# Minibinder mutations against an MmyB-like ligand binding domain

The target was an MmyB-like transcription regulator ligand binding domain-containing protein.

Target sequence: MHHTGGPGWRITADTSGHMLLALYLRDVAGLTGAGSPAVSPVVPAVRTADPRQLTANVGGPSALRGEWEQWWADLVRDRPGNAAKLTPPSFSAFTGSPALQRLLQAHFGAAMSWSRARMAEYSKMAQEREAKGKAGLVRELVQDREMELGRAARSFELKLIELPLGEPRAWFVEPDRILMSQTLMDDETTFRSYVQPIVELVV

Starting binder sequence: MSEDKLKFLRAFARVAKSIATGDYSDLEQFEKDIELVEKLVEEDEDGGMKKMVDAWLNNPKLRKSFLLEIPAR

This is the structural model for those sequences.
């Protein structure tokens, strides 16, 4: 986790193990365009495995999509009471989402292995940004707005959630959360274009 | 976040999505959201709402990619 802040305000940048698992499962099941936000396919790409037989008696791919989308919504909104425990081999917390439960049972091991590799890559990327002094970009946005307004920033918290996504984009989920591709912060112009309007609103 | 900023973001997100996708199936809601955005922008003394609308209008890349998905209350 990386954060910056001032009196009364904080911006954090991190990745999410649970979102990584969910995105692996979206992509292995071929759930194209699923979720809100419908973020880009992950990189490195995940080879699809047709879920039709796996889910045939629990509503098939249609039920799977709906169940995954509900799980994604819960993860993206970071509601602690709604976070289901990922407990192999049964995943009993998912009995209310039986198609998703089947997907977890079949693919959790690969999803976990993939996610751990992505988290290790993110940690290295974050360390390199710290060494290069790139962490100051977000503080610059806040400081520039404070100067423009002639006052200190209001109290706010903003969470940047960086994910291994193929497009250099950001997605606003709640006013306090931005999902983005991990490489976006290395493209300063594009990063500013997505993040600056939110900063200008909340400061 | 203030209640007015949330109302702005929800209304603006719906407007931006309709424009980006060409989906005007609920024209009454679209027009109400435009009016609410305009009212809230006018009332916003700091100008942040206007800056977000202007950034969205002036950046074609942002218009295709800057789609907010904020649930209704």
């Amino acid at each position: 986790m990386h954060h910056t802040g001032g009196p009364g305000w904080r911006i954090t940048a991190d990745t999410s193990g649970h979102m990584l698992l969910a995105l692996y499962l979206r992509d292995v099941a071929g759930l194209t365009g699923a979720g809100s936000p419908a973020v880009s396919p992950v990189v490195p790409a995940v080879r699809t495995a047709d879920p039709r037989q796996l889910t045939a008696n629990v509503g098939g791919p249609s039920a799977l999509r709906g169940e995954w989308e509900q799980w994604w919504a819960d993860l993206v909104r970071d509601r602690p009471g709604n976070a289901a425990k990922l407990t192999p081999p049964s995943f009993s917390a998912f009995t209310g989402s039986p198609a998703l439960q089947r997907l977890l049972q079949a693919h959790f091991g690969a999803a976990m292995s993939w996610s751990r590799a992505r988290m290790a890559e993110y940690s290295k990327m974050a360390q390199e940004r710290e060494a290069k002094g790139k962490a100051g970009l977000v503080r610059e946005l806040v400081q520039d707005r404070e100067m423009e307004l002639g006052r200190a920033a209001r109290s706010f918290e903003l969470k940047l959630i960086e994910l291994p996504l193929g497009e250099p984009r950001a997605w606003f989920v709640e006013p306090d959360r931005i999902l983005m591709s991990q490489t976006l912060m290395d493209d300063e112009t594009t990063f500013r274009s997505y993040v600056q309007p939110i900063v200008e609103l909340v400061v | 976040m203030s209640e007015d900023k949330l109302k702005f973001l929800r209304a603006f997100a719906r407007v931006a999505k309709s424009i980006a996708t060409g989906d005007y199936s609920d024209l009454e809601q679209f027009e109400k959201d435009i009016e609410l955005v305009e009212k809230l922008v006018e009332e916003d003394e700091d100008g942040g709402m206007k800056k977000m609308v202007d950034a969205w209008l002036n950046n074609p890349k942002l218009r295709k990619s800057f789609l907010l998905e904020i649930p209704a209350r």

All structures and binding outcomes described here came from a model, and none was measured.

## The loop at binder position 46 and the chain ends

Carrying D46V, the binder was predicted to attach far less firmly than the starting design, the initial parent sequence. Its loop residue Asp46 had formed salt bridges with the target's Arg151 and Arg154. Valine kept the backbone hydrogen bond to target Arg145 and the contact with Leu149, but could not pair with the arginines, which probably explained the loss. Some binder helix 4 contacts also disappeared.

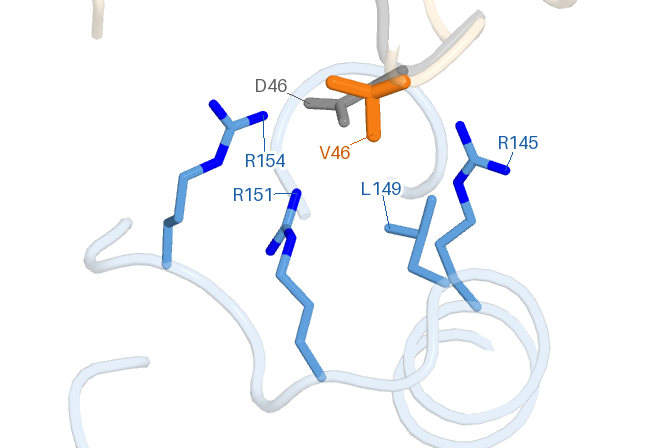
D46V beside target Arg145, Leu149, Arg151 and Arg154, with the old side chain gray, the new one orange and target residues blue. The close-ups each come from a single predicted structure, whose polar contacts are dashed; the text goes by what most predictions agree on, which may be fewer bonds.

Per the model, E69Q in binder helix 4 probably left recognition of the target intact. Glutamine preserved the hydrogen bond to target Ser36 while losing contact with Pro37, so the charge seemed dispensable. The parent sequence stayed unchanged.

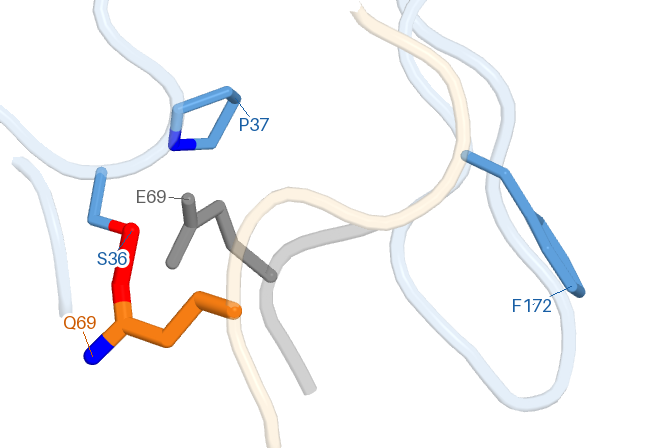
E69Q with target Ser36, Pro37 and Phe172.

When D46Q was introduced, the predicted verdict was impairment, though milder than with valine. Glutamine hydrogen-bonded to target Arg151 and kept the backbone bond to Arg145, but gave up the salt bridges and the Leu149 contact. A neutral polar group apparently replaced the carboxylate only in part, and Asp46 was retained.

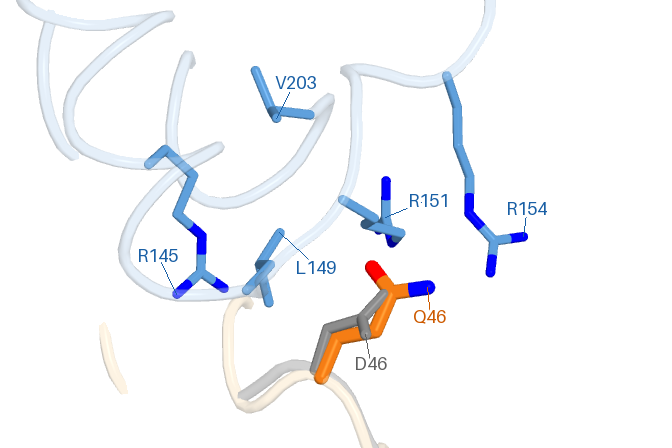
D46Q with target Arg145, Leu149, Arg151, Arg154 and Val203.

After M1I, the binder showed parity in predicted affinity with the parent sequence. Its N-terminal methionine had rested against target Pro175, whereas isoleucine only grazed Pro175 and Val202. That packing seemed to contribute little, and the mutation was not kept.

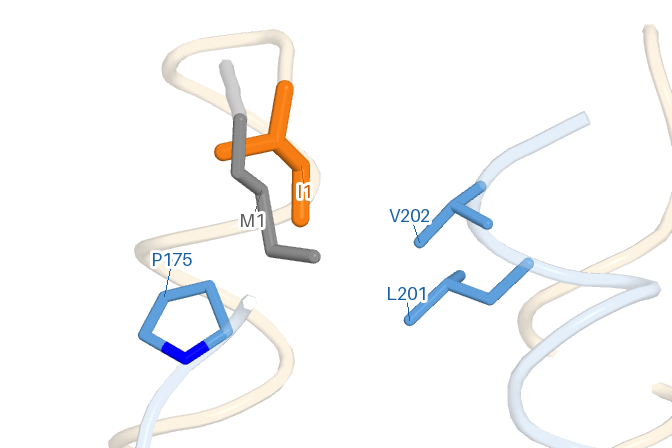
M1I with target Pro175, Leu201 and Val202.

## Helices 1 and 4 and the C-terminal tail

The S65E mutant was set against the parent sequence, and its predicted binding was superior. In binder helix 4, Ser65 had hydrogen-bonded to target Arg169 and lain against Tyr194. Glutamate hydrogen-bonded to Tyr194 and met Arg169 through packing and a backbone hydrogen bond, plausibly benefiting from the arginine's positive charge. A salt bridge also formed between binder Arg10 and target Glu174, but it had appeared with E69Q and D46Q without any overall gain. This mutant became the parent sequence.

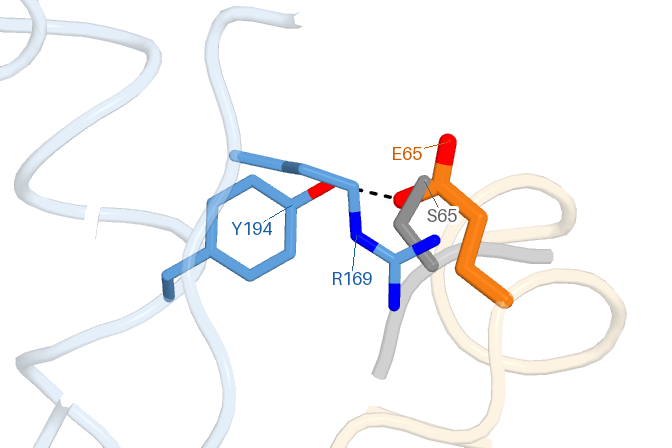
S65E with target Arg169 and Tyr194.

Carrying A72E, the binder was expected to attach about as firmly as before. Ala72, in its tail, had only brushed the target's Ala73, Arg77 and Arg79. Glutamate found no lasting partner despite those arginines and was not adopted.

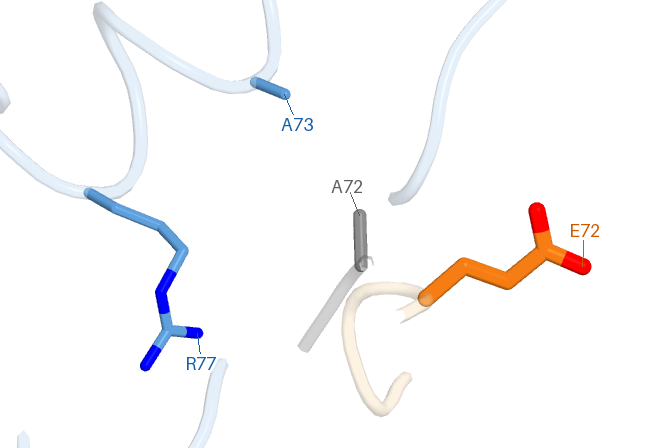
A72E with target Ala73 and Arg77.

Per the model, L6F probably impaired recognition. Leu6, in binder helix 1, had nestled against target Glu174 and Pro175, while phenylalanine only skimmed Glu174. Binder Leu9 also lost contact with target Phe172, and the Arg10 salt bridge broke. The ring may have fitted poorly enough to disturb its neighbours, so leucine stayed.

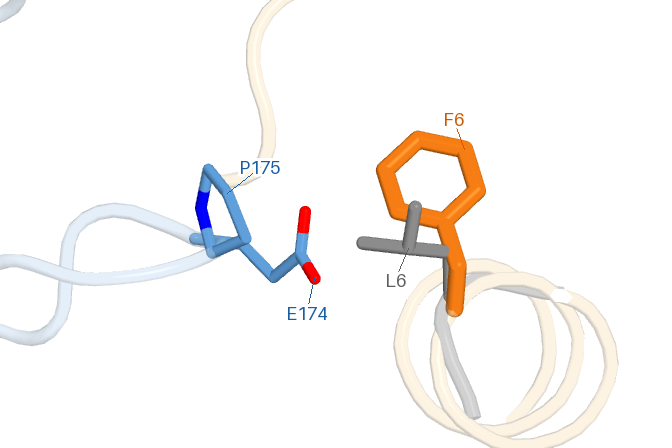
L6F with target Glu174 and Pro175.

When E65K was introduced, the computed verdict was severe impairment. The binder's new lysine formed a salt bridge with target Glu167 and still touched Arg169, but lost the hydrogen bond to Tyr194. Positive charge beside Arg169 probably cost more than the new pairing repaid. Glu65 was retained.

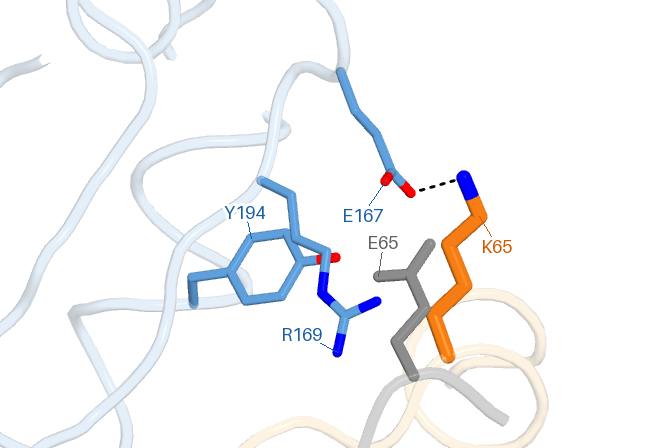
E65K with target Glu167, Arg169 and Tyr194.

## The target helix around Pro197

After M52I, the binder showed a loss in predicted affinity relative to the parent sequence. Met52, in binder helix 3, had contacted target Pro197, Ile198 and Leu201. Isoleucine missed Ile198, suggesting that a shorter, branched side chain suited this hydrophobic surface less well than flexible methionine. The mutation was dropped.

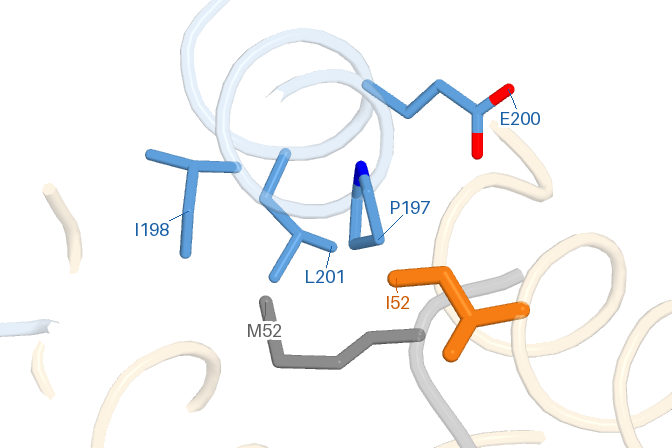
M52I with target Pro197, Ile198, Glu200 and Leu201.

The G48A mutant was compared with the parent sequence, and its modelled binding was inferior. Gly48, also in binder helix 3, had made only glancing contact with target Arg145, Glu200 and Leu201. Alanine pressed against Glu200 and Leu201, but binder Lys51 lost its packing with target Arg145, and binder Met52 with target Ile198. The added methyl may have nudged the helix out of place, and glycine was kept.

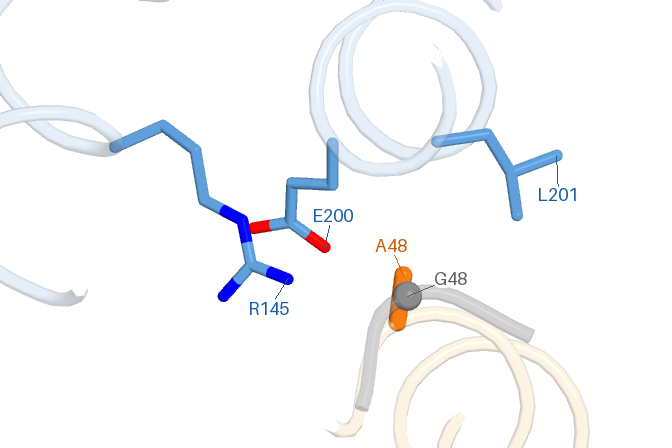
G48A with target Arg145, Glu200 and Leu201.

Carrying R63F, the binder was predicted to attach more firmly. Arg63, in binder helix 4, had had no consistent partner, whereas phenylalanine settled against target Pro197, a favorable kind of contact for an aromatic ring. Binder Leu62 also gained contact with target Ser193, and binder Phe66 with target Ala170 and Trp171. Although some contacts elsewhere lapsed, helix 4 appeared better seated. This mutant, which retained S65E, became the parent sequence.

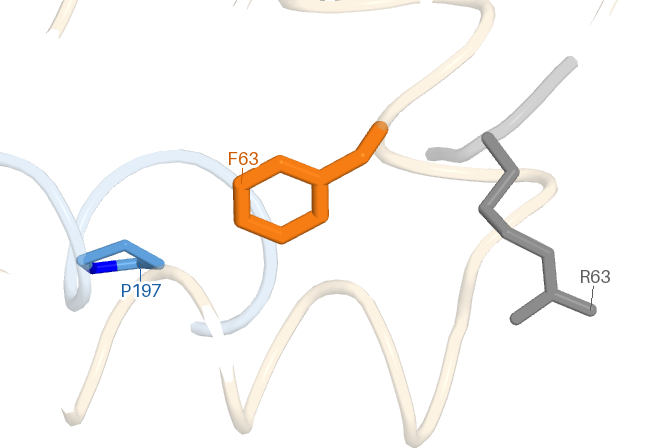
R63F with target Pro197.

## The C-terminal tail and helix 4

Per the model, R73E probably left recognition intact. Neither arginine nor glutamate engaged the target from the binder's last position, which likely explained why reversing the charge mattered so little. It was not carried forward.

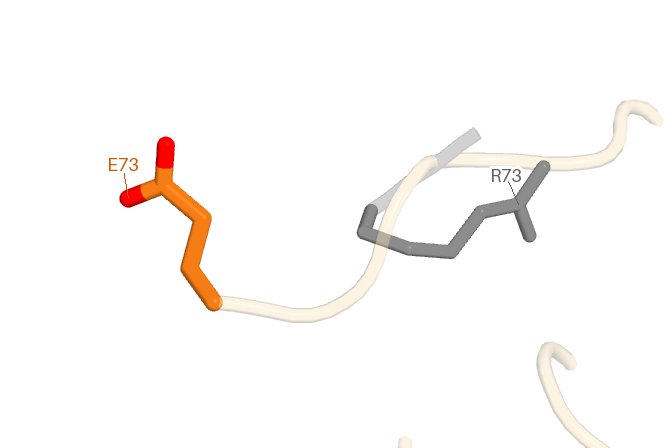
R73E, with the old binder laid onto the new pose and no target residue close enough to draw.

When P71V was introduced, the predicted verdict was essentially no change. In the parent sequence, tail residue Pro71 had only a faint contact with target Ser36 and Arg77, and valine had none that persisted. There was apparently little to lose, and proline remained.

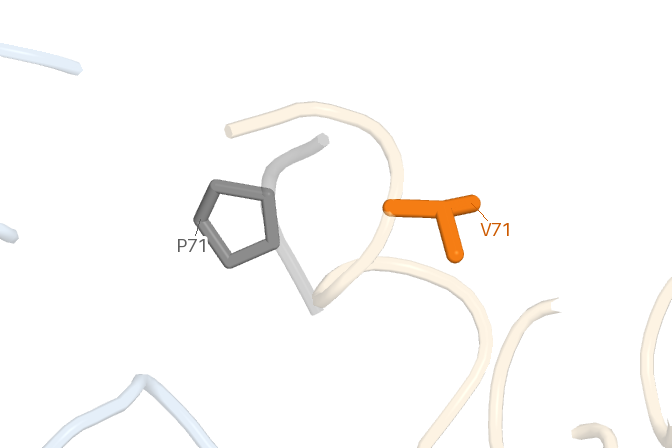
P71V, with the old binder overlaid on the new pose and no target residue near enough to show.

After F66E, the binder showed a large loss in predicted affinity. Phe66, in binder helix 4, had occupied a hydrophobic site formed by target Ala170, Trp171, Phe172, Ile178, Tyr194 and Ile198. Glutamate held none of these contacts, consistent with the cost of burying a charge. Binder Glu65 also lost the packing and salt bridge it had by then established with target Arg169. Phe66 was retained.

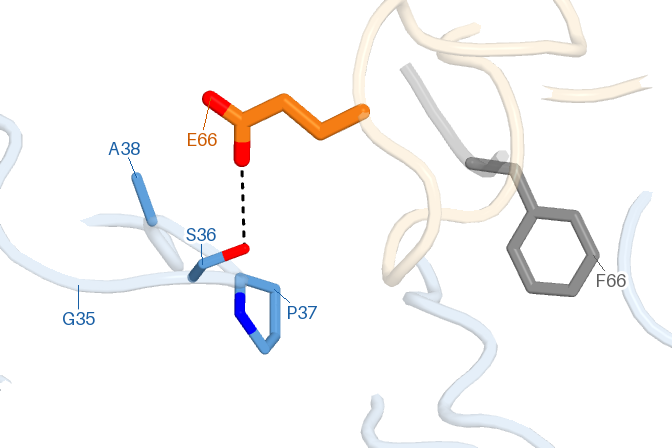
F66E with target Gly35, Ser36, Pro37 and Ala38, the old binder laid onto the new pose.

## The surface around target Leu201

The M49V mutant was set against the parent sequence, and its predicted binding was indistinguishable. Both side chains only brushed target Leu201 from binder helix 3, suggesting a peripheral position. A new contact between binder Phe8 and target Leu201 brought no evident benefit, and Met49 stayed.

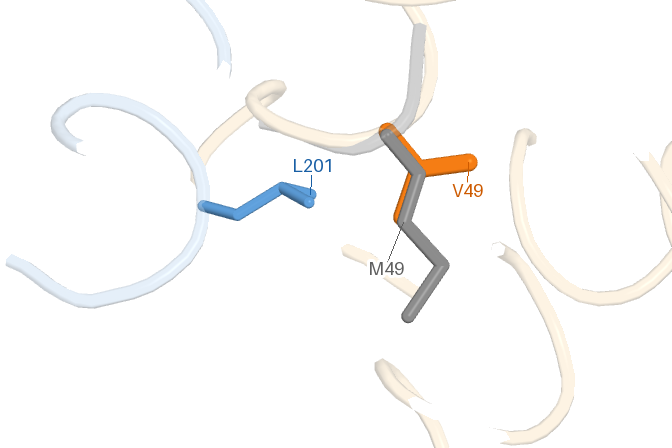
M49V with target Leu201.

Carrying M1W, the binder was expected to attach less firmly. In this parent sequence, Met1 lay against target Leu201 and Val202. Tryptophan kept those contacts, reached Phe172 and Pro175, and hydrogen-bonded to the Pro175 backbone. The salt bridge between binder Arg10 and target Glu174 disappeared, but the contacts did not clearly explain the decline. The mutation was discarded.

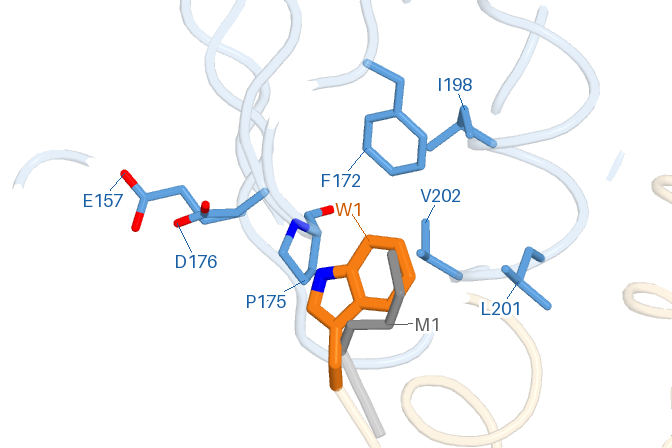
M1W with target Phe172, Pro175, Leu201, Val202 and nearby residues.

Per the model, L9D probably impaired recognition severely. Leu9, in binder helix 1, had packed against target Phe172 and Leu201. Aspartate made no lasting contact, and the binder adopted a different pose. A short, charged side chain was presumably incompatible with this nonpolar surface, so Leu9 was kept.

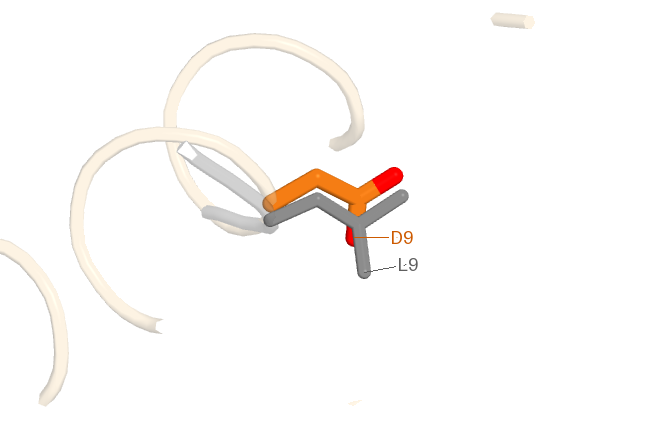
L9D, with the old binder superimposed on the new pose and no target residue close enough to draw.

## The complex and the target's preferences

The best design carried S65E and R63F. It was predicted to bind far better than the starting design, and its interface was modelled with confidence.

Final binder sequence: MSEDKLKFLRAFARVAKSIATGDYSDLEQFEKDIELVEKLVEEDEDGGMKKMVDAWLNNPKLFKEFLLEIPAR

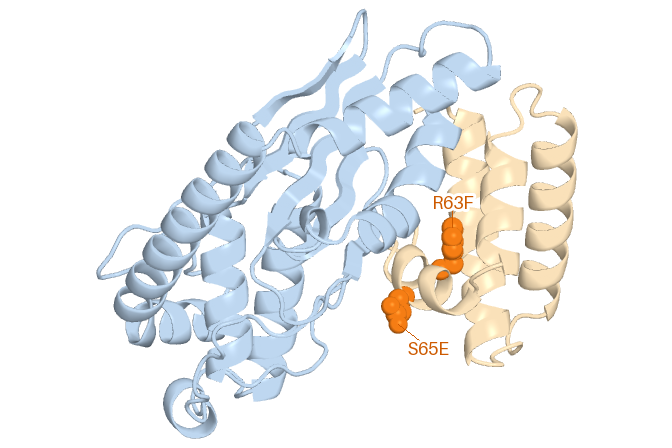
The whole final complex, with the target pale blue, the binder pale orange and the side chains that differ from the start as orange spheres.

The predictions favored a hydrophobic core flanked by acidic binder residues. In the core, they favored Phe66 in the site around target Trp171 and Phe172, Phe63 against target Pro197, Met52 across target Pro197 and Ile198, Leu9 against target Phe172 and Leu201, and Leu6 beside target Pro175. On the flanks, they favored Asp46 facing target Arg151 and Arg154, and Glu65 facing target Arg169.

They disfavored acids at binder positions 9 and 66, neutral replacements at 46, lysine at 65 and isoleucine at 52. Extra bulk at binder positions 1, 6 and 48 also fared poorly, even where it added contacts. The mutations tried at binder positions 49, 69 and 71 to 73 made little predicted difference.